# Mutating a nanobody against a TIGR04076 family protein

The target was a bacterial TIGR04076 family protein.

Target sequence: MTKEVIRKYGERVGYSENELKIFHDGGHRIRQVERLSEASSLYTIEAEVVKACNCNSEHSIGQKFIIDVDGNFITKLCPKRMCVYLTSQLVVPVALINERLSEGLSPNDFHFMRYIRCPDTGVECLGYGEVTLKVQVVKRAKQK

Starting nanobody, numbered sequentially along the chain: EVQLVESGGGLVQAGGSLRLSCVASGIDIEDSQLAWYRQPPGNERDWVATITYDSTLYADSVKGRFTVSRDNAKNTLYLQMNSLEPEDTATYYCWDMQEYIWGQGTLVTVSS

Computed backbone of the complex, before any changes:
């Protein structure tokens, strides 16, 4: 029996009949998609700049990157410049949050990496600048 | 086209107050990430405050004295500056942290 959420997911990503059968036979992926669909309406992931020194991309204290629970930047809510070195560090905390949400767990209790740093080591360590992000799950802002 | 225009600067005596305005066009200030910076004479621009839809942050040097706010109906960002000190003398800029657009600046001079 296919739930409406699962049917809509398959249509959105473009599963063929055969792919839909393979997807459905996994079982656990159905449950996880249902949980993530609900979580998507409730939450976003926020990465806030809490430290910034000498950043060439001009990331600045208080600046926020907004990410949906599936790991996509919500680009109209993000800075126009999104430094790939800094933002690449978000992969792990976003994946941890996604896993917790897919299993129905509280999203903000992920084990570690609530703070992440740009790989740039700063001027004292033969780099150039420093940026630190704080990662947390927040309630999705109401849309009009 | 995004434009930011600051106003409200001027000469004020130490201990006084001043409110700066930043009028925005081409964006909705309600949905924006905005900041105030200041550039003292002969120095680099320093961060003063940030406002987003869900939080407000201040530099330690201005906490308790400065308040950032916005009026969505007027599409205007404000910086209320109280208990001004000569060290607050600077050109104050508003900055759109999403579009990377600066205003022209407004000069604040605090005399002793």
């Amino acid at each position: 029996m296919t739930k409406e959420v699962i049917r809509k997911y398959g249509e959105r990503v473009g599963y063929s009949e055969n792919e839909l059968k393979i997807f459905h036979d996994g079982g656990h992926r159905i449950r996880q998609v249902e949980r993530l669909s609900e979580a998507s309406s409730l939450y976003t992931i926020e990465a806030e700049v809490v430290k910034a020194c000498n950043c060439n991309s001009e990331h600045s204290i208080g600046q926020k990157f907004i990410i949906d629970v599936d790991g996509n930047f919500i680009t109209k809510l993000c800075p126009k410049r999104m430094c790939v070195y800094l933002t690449s560090q978000l992969v792990v905390p976003v994946a941890l949050i996604n896993e917790r949400l897919s299993e129905g767990l509280s999203p903000n209790d992920f084990h570690f990496m609530r703070y992440i740093r740009c790989p740039d080591t700063g001027v004292e360590c033969l780099g150039y600048g420093e940026v630190t992000l704080k990662v947390q799950v927040v309630k999705r802002a109401k849309q009009k | 086209e995004v434009q930011l225009v600051e106003s409200g600067g001027g000469l004020v005596q130490a201990g006084g107050s001043l409110r700066l305005s930043c009028v925005a066009s081409g964006i909705d200030i309600e949905d924006s990430q905005l900041a105030w910076y200041r550039q003292p004479p002969g120095n680099e621009r320093d961060w003063v405050a940030t406002i987003t839809y869900d939080s407000t942050l201040y530099a330690d040097s201005v906490k308790g004295r400065f308040t950032v706010s916005r009026d969505n109906a007027k599409n205007t960002l404000y910086l209320q500056m109280n208990s001004l000190e000569p060290e607050d003398t600077a050109t104050y800029y508003c900055w759109d942290m999403q579009e990377y657009i600066w205003g022209q600046g407004t000069l604040v001079t605090v005399s002793s």

All structures and binding outcomes here were computed, and none was measured.

## 1. Y53D and Y100D

Y53D with Y100D greatly reduced predicted binding, so the starting nanobody remained the reference, the best design so far. Its Y53 in CDR2 only grazed the target, but Y100 in CDR3 lay against target E58, P79, K80 and R81 and hydrogen-bonded to H59, Q63 and the R81 backbone. The mutant could not be placed reliably, and neither mutation was isolated.

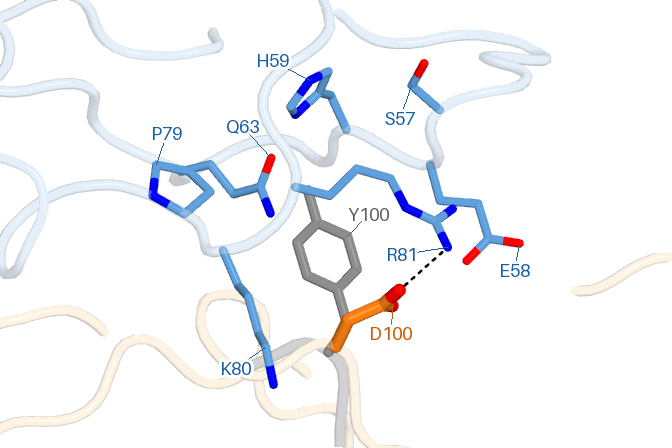
Y100D near target E58, H59, Q63 and P79–R81, with the old side chain gray, the new one orange and target residues blue. Dashes in these pictures mark polar contacts in a single prediction; the text follows the consensus of the predictions, so the two can differ.

## 2. Q33Y and L57I

Pairing Q33Y with L57I sharply reduced predicted binding. In the reference, Q33 in CDR1 hydrogen-bonded to the backbone of target K64 and L77, while L57 in CDR2 only brushed the surface. A bulky tyrosine might not reproduce those bonds, but there was no dependable model to check.

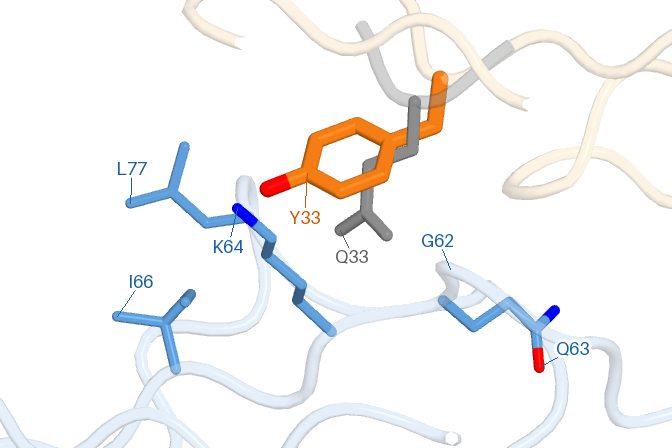
Q33Y beside target K64, I66 and L77.

## 3. W95Y

W95Y left predicted binding essentially unchanged and was not kept. The CDR3 tryptophan had rested on target E58 and S60, which the smaller tyrosine scarcely reached, suggesting that this packing was dispensable.

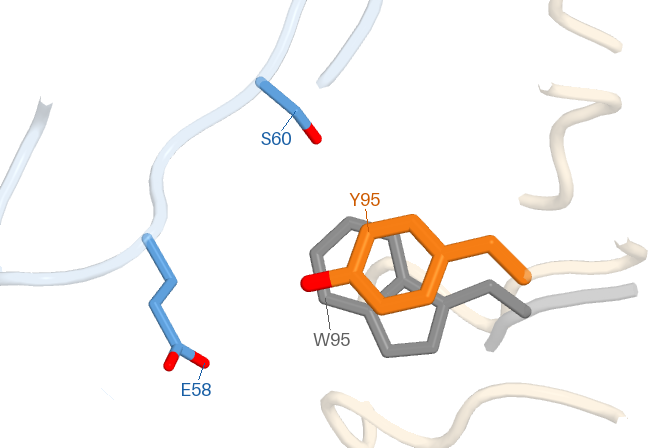
W95Y with target E58 and S60.

## 4. Q98M

With Q98M, predicted binding improved, and this mutant became the reference. The CDR3 residue traded a hydrogen bond to the target's K76 backbone for packing against L77 and C78, keeping its P79 contact and its main-chain bond to K80. In this background, the flexible, nonpolar methionine may have fitted that loop better.

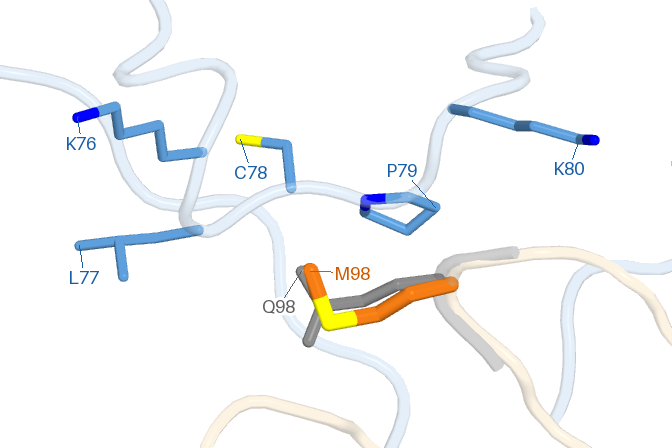
Q98M along target K76–K80.

## 5. D31S

Predicted binding was about the same after D31S, which was dropped. The CDR1 aspartate had only skimmed target K144 and the serine made no lasting contact, so little seemed at stake.

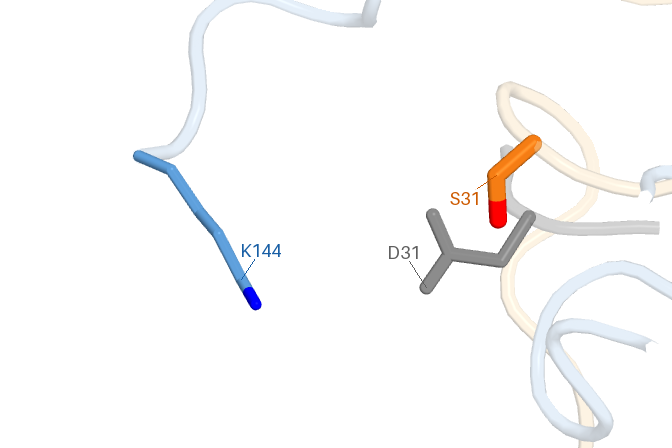
D31S and target K144.

## 6. T52R and Y100L

T52R plus Y100L caused a large reduction in predicted binding and gave no trustworthy complex. Binder T52 had sat against target K64, where arginine could bring crowding and charge repulsion. Leucine, meanwhile, lacked the ring and hydroxyl of binder Y100. Either could have been responsible.

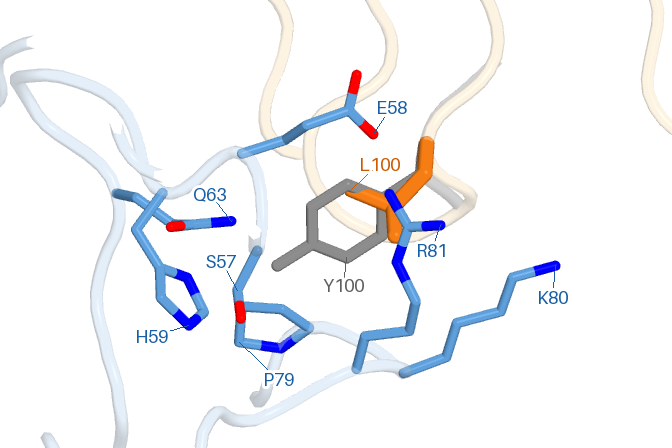
Y100L laid onto the earlier design's pose, near target E58, H59, Q63 and P79–R81.

## 7. T50V

T50V improved predicted binding and joined Q98M in the reference. This CDR2 position lost its hydrogen bond to the target's I61 backbone but stayed against G62, while binder Y53 gained a bond to the backbone of target L77. Valine resembles threonine with a methyl replacing the hydroxyl, so shape may have mattered more here than polarity.

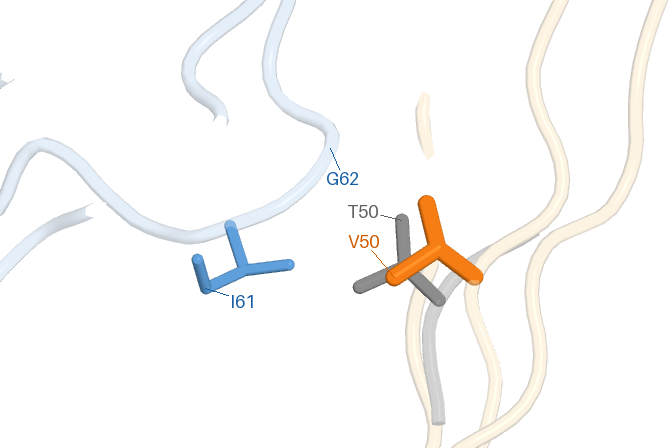
T50V next to target I61 and G62.

## 8. L57I

On its own, L57I left predicted binding effectively unchanged and was not adopted. Both isomers made only glancing contact with target E48, I61 and G62. That pointed to Q33Y as the likelier problem in mutant 2, although the background differed.

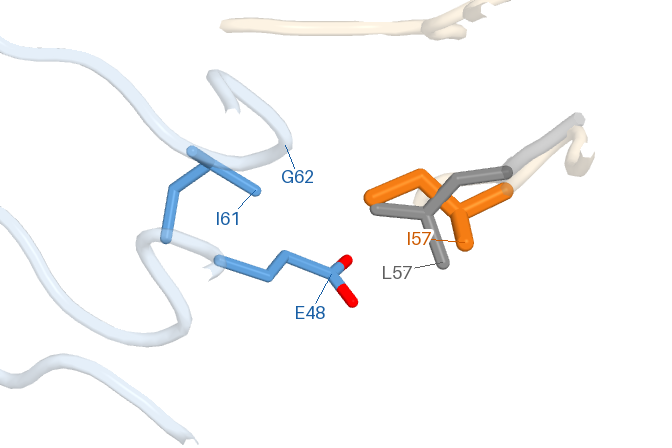
L57I near target E48, I61 and G62.

## 9. M97L and Y100H

Predicted binding was heavily reduced by M97L with Y100H, and no reliable arrangement emerged. Binder M97 had lain against target S60 and Q63. Branched leucine might have fitted differently, or histidine might have been too short to replace the tyrosine's hydrogen bonds.

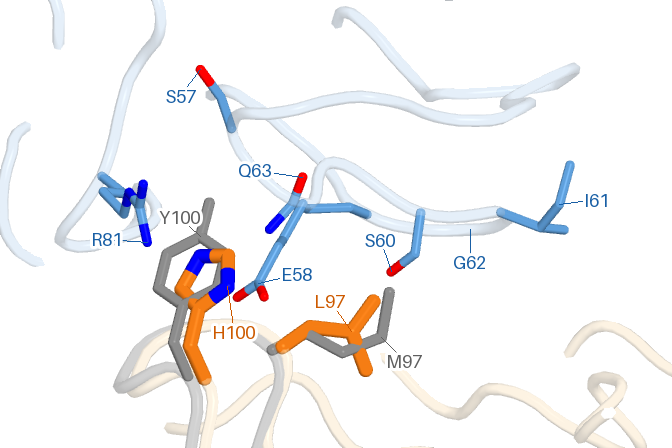
Y100H and M97L with target E58, S60, Q63 and R81.

## 10. L57R and M98Q

Combining L57R with the reversion M98Q strongly reduced predicted binding. The pair put a long, charged side chain at the interface edge and removed the methionine that had covered target L77–P79. Without a credible complex, contacts could not explain the loss.

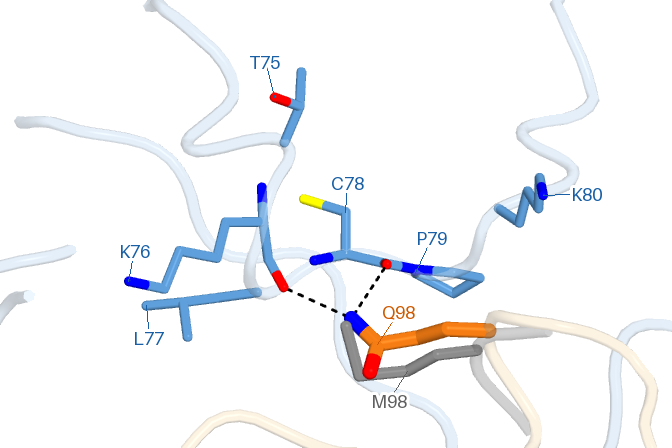
M98Q beside target T75–K80.

## 11. L57K and M98Q

L57K with M98Q reduced predicted binding. Yet binder K57 formed a salt bridge with target E48 and leaned on I61, while binder Q98 hydrogen-bonded to the backbone of target K76 and C78. These contacts did not explain the decline, though exposed polar pairs often gain little over contact with water.

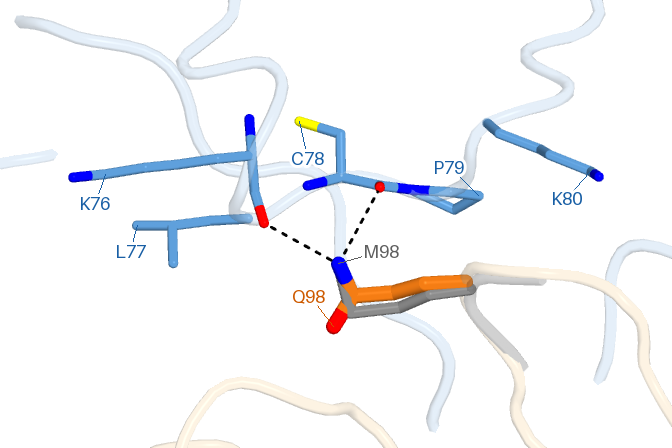
M98Q with target K76–K80.

## 12. T52W and Y100W

The T52W and Y100W mutant showed greatly reduced predicted binding and had no convincing placement. Binder T52 had hydrogen-bonded to target K64, and binder Y100 to target H59 and Q63. Tryptophan might have been too large at either site, or unable to match that bonding geometry.

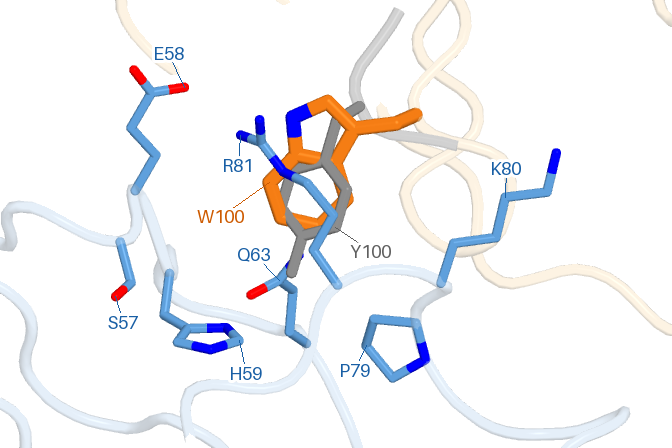
Y100W among target E58, H59, Q63 and P79–R81.

## 13. M98Q

M98Q alone left predicted binding roughly unchanged, so methionine stayed. Glutamine bonded to the target's K76 backbone and kept the contacts with C78, P79 and K80. Methionine's earlier advantage therefore seemed to depend on background. The result also implicated the positively charged residues at binder position 57 in mutants 10 and 11.

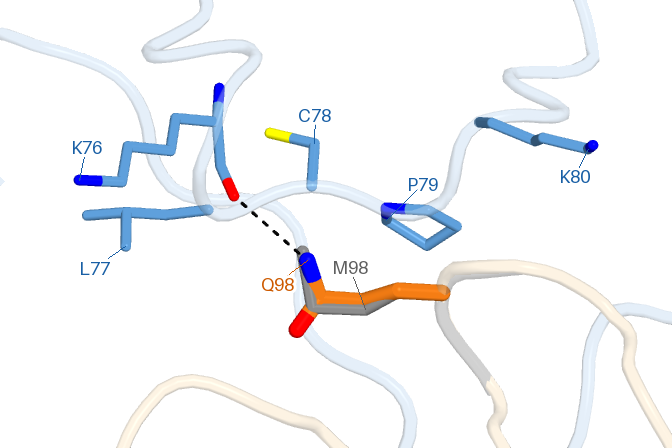
M98Q alongside target K76, C78, P79 and K80.

## 14. M98N

M98N made no appreciable difference to predicted binding and was not retained. Asparagine lost the packing on target L77 but still met C78 and P79, and binder D31 gained a salt bridge with target K76. All three residues tried here kept the main-chain bond to target K80, which may explain the tolerance.

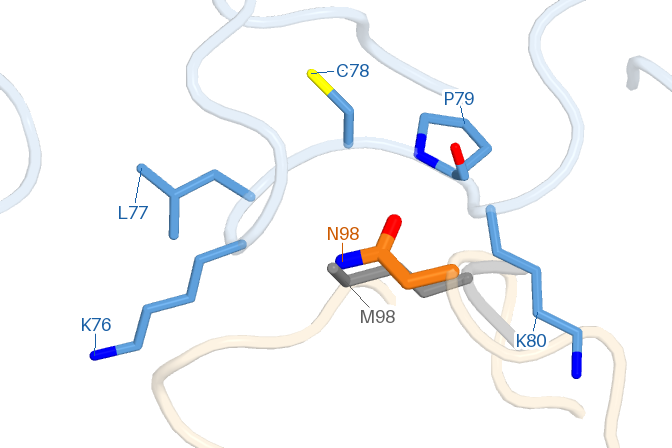
M98N near target K76–K80.

## 15. T52E

T52E severely reduced predicted binding. Glutamate might have been expected to pair with target K64, the threonine's partner, but the mutant could not be positioned with confidence. Its length, or repulsion from nearby target E48, may have outweighed that attraction.

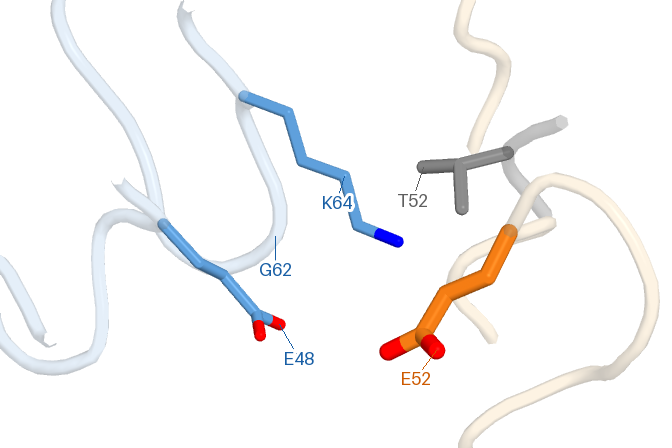
T52E with target E48, G62 and K64.

## 16. T52S and W95Y

Together, T52S and W95Y improved predicted binding, and both entered the reference. Binder S52 stayed against target K64, bonded to it through its own backbone, and hydrogen-bonded to the target's G62 backbone. Binder Y95 hardly reached target E58 and S60. Binder D54 lost both its salt bridge with target K64 and a like-charge approach to E46. Since W95Y had been neutral earlier, serine was the likelier contributor, but it was never tested alone.

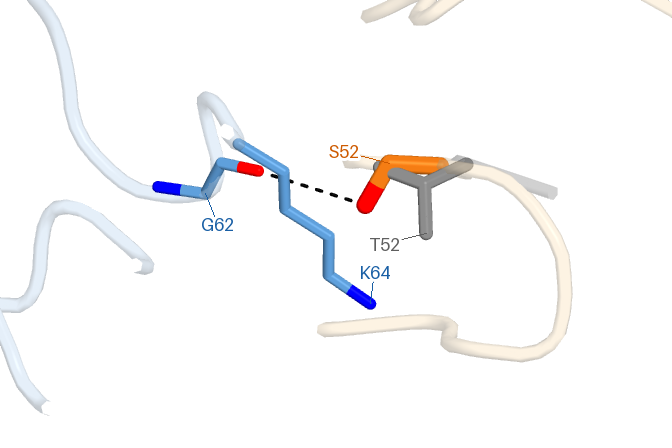
T52S beside target G62 and K64.

## 17. M97L and Y100N

After M97L and Y100N, predicted binding was much reduced. Binder L97 preserved methionine's packing and backbone hydrogen bond with target Q63. Binder N100, however, only grazed target E58, Q63 and R81, losing the tyrosine's whole network. The contacts thus pointed to position 100, without isolating it.

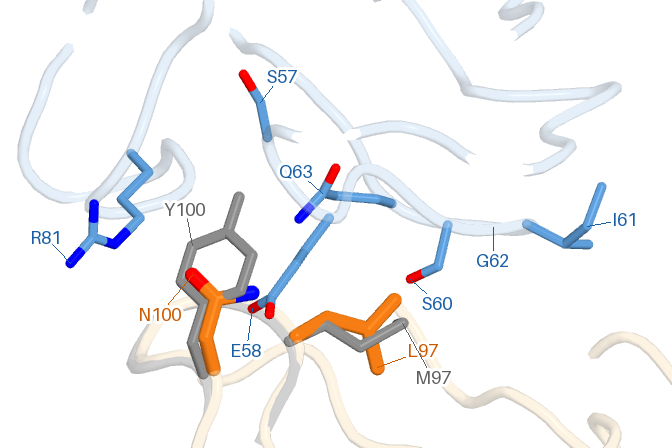
Y100N and M97L near target E58, S60, Q63 and R81.

## 18. S52R and Y53N

S52R with Y53N reduced predicted binding by a wide margin. Binder R52 gained a salt bridge with target E48 but brought its positive charge close to K64. Binder N53 lost the tyrosine's packing on target I66 and L77 and its bond to the L77 backbone. Either cost could have outweighed the new ion pair.

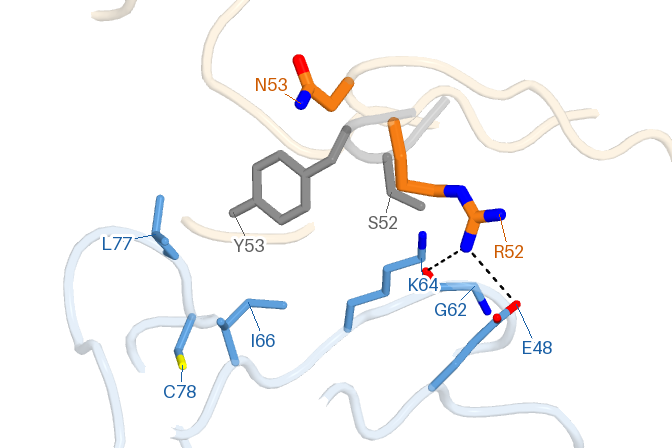
S52R and Y53N with target E48, G62, K64, I66 and L77.

## What the predictions favored

The best design was mutant 16, carrying T50V, T52S, W95Y and Q98M. Its predicted binding was greatly improved over the start, and its modelled interface was moderately confident.

Final sequence: EVQLVESGGGLVQAGGSLRLSCVASGIDIEDSQLAWYRQPPGNERDWVAVISYDSTLYADSVKGRFTVSRDNAKNTLYLQMNSLEPEDTATYYCYDMMEYIWGQGTLVTVSS

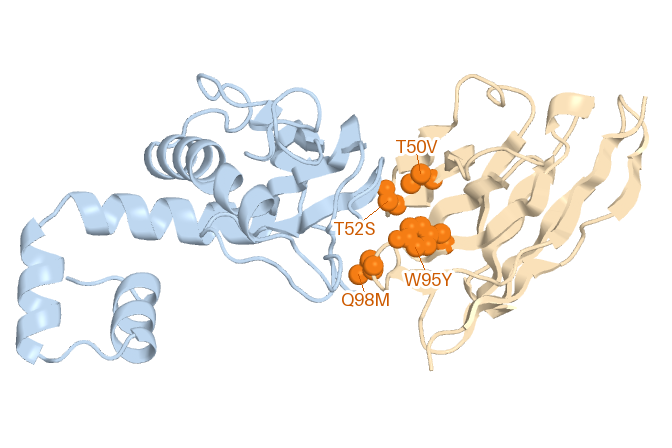
The final complex, with the target pale blue, the binder pale orange and the mutated side chains as orange spheres.

In CDR3, the predictions favored tyrosine at 100, whose ring and hydrogen bonds bridged the target's E58–H59 and P79–R81 loops. Every mutant replacing it fared far worse, though each carried a second mutation. Binder M97 and M98 made backbone bonds to target Q63 and K80 respectively, and binder E99 formed a salt bridge with K80. Position 98 accepted methionine, glutamine or asparagine, and 95 took either tryptophan or tyrosine.

Along target I61–I66, the favored binder had a compact nonpolar valine at 50, a small hydroxyl side chain at 52, and Y53 against target I66 and L77. Binder W47 covered target I61, while binder Q33 and S55 hydrogen-bonded to target K64.

The predictions argued against large or charged residues at binder position 52, positive charge at 57 and probably a bulky ring at 33. Although this target surface carried many charges, matching its shape and backbone appeared to serve better than adding salt bridges.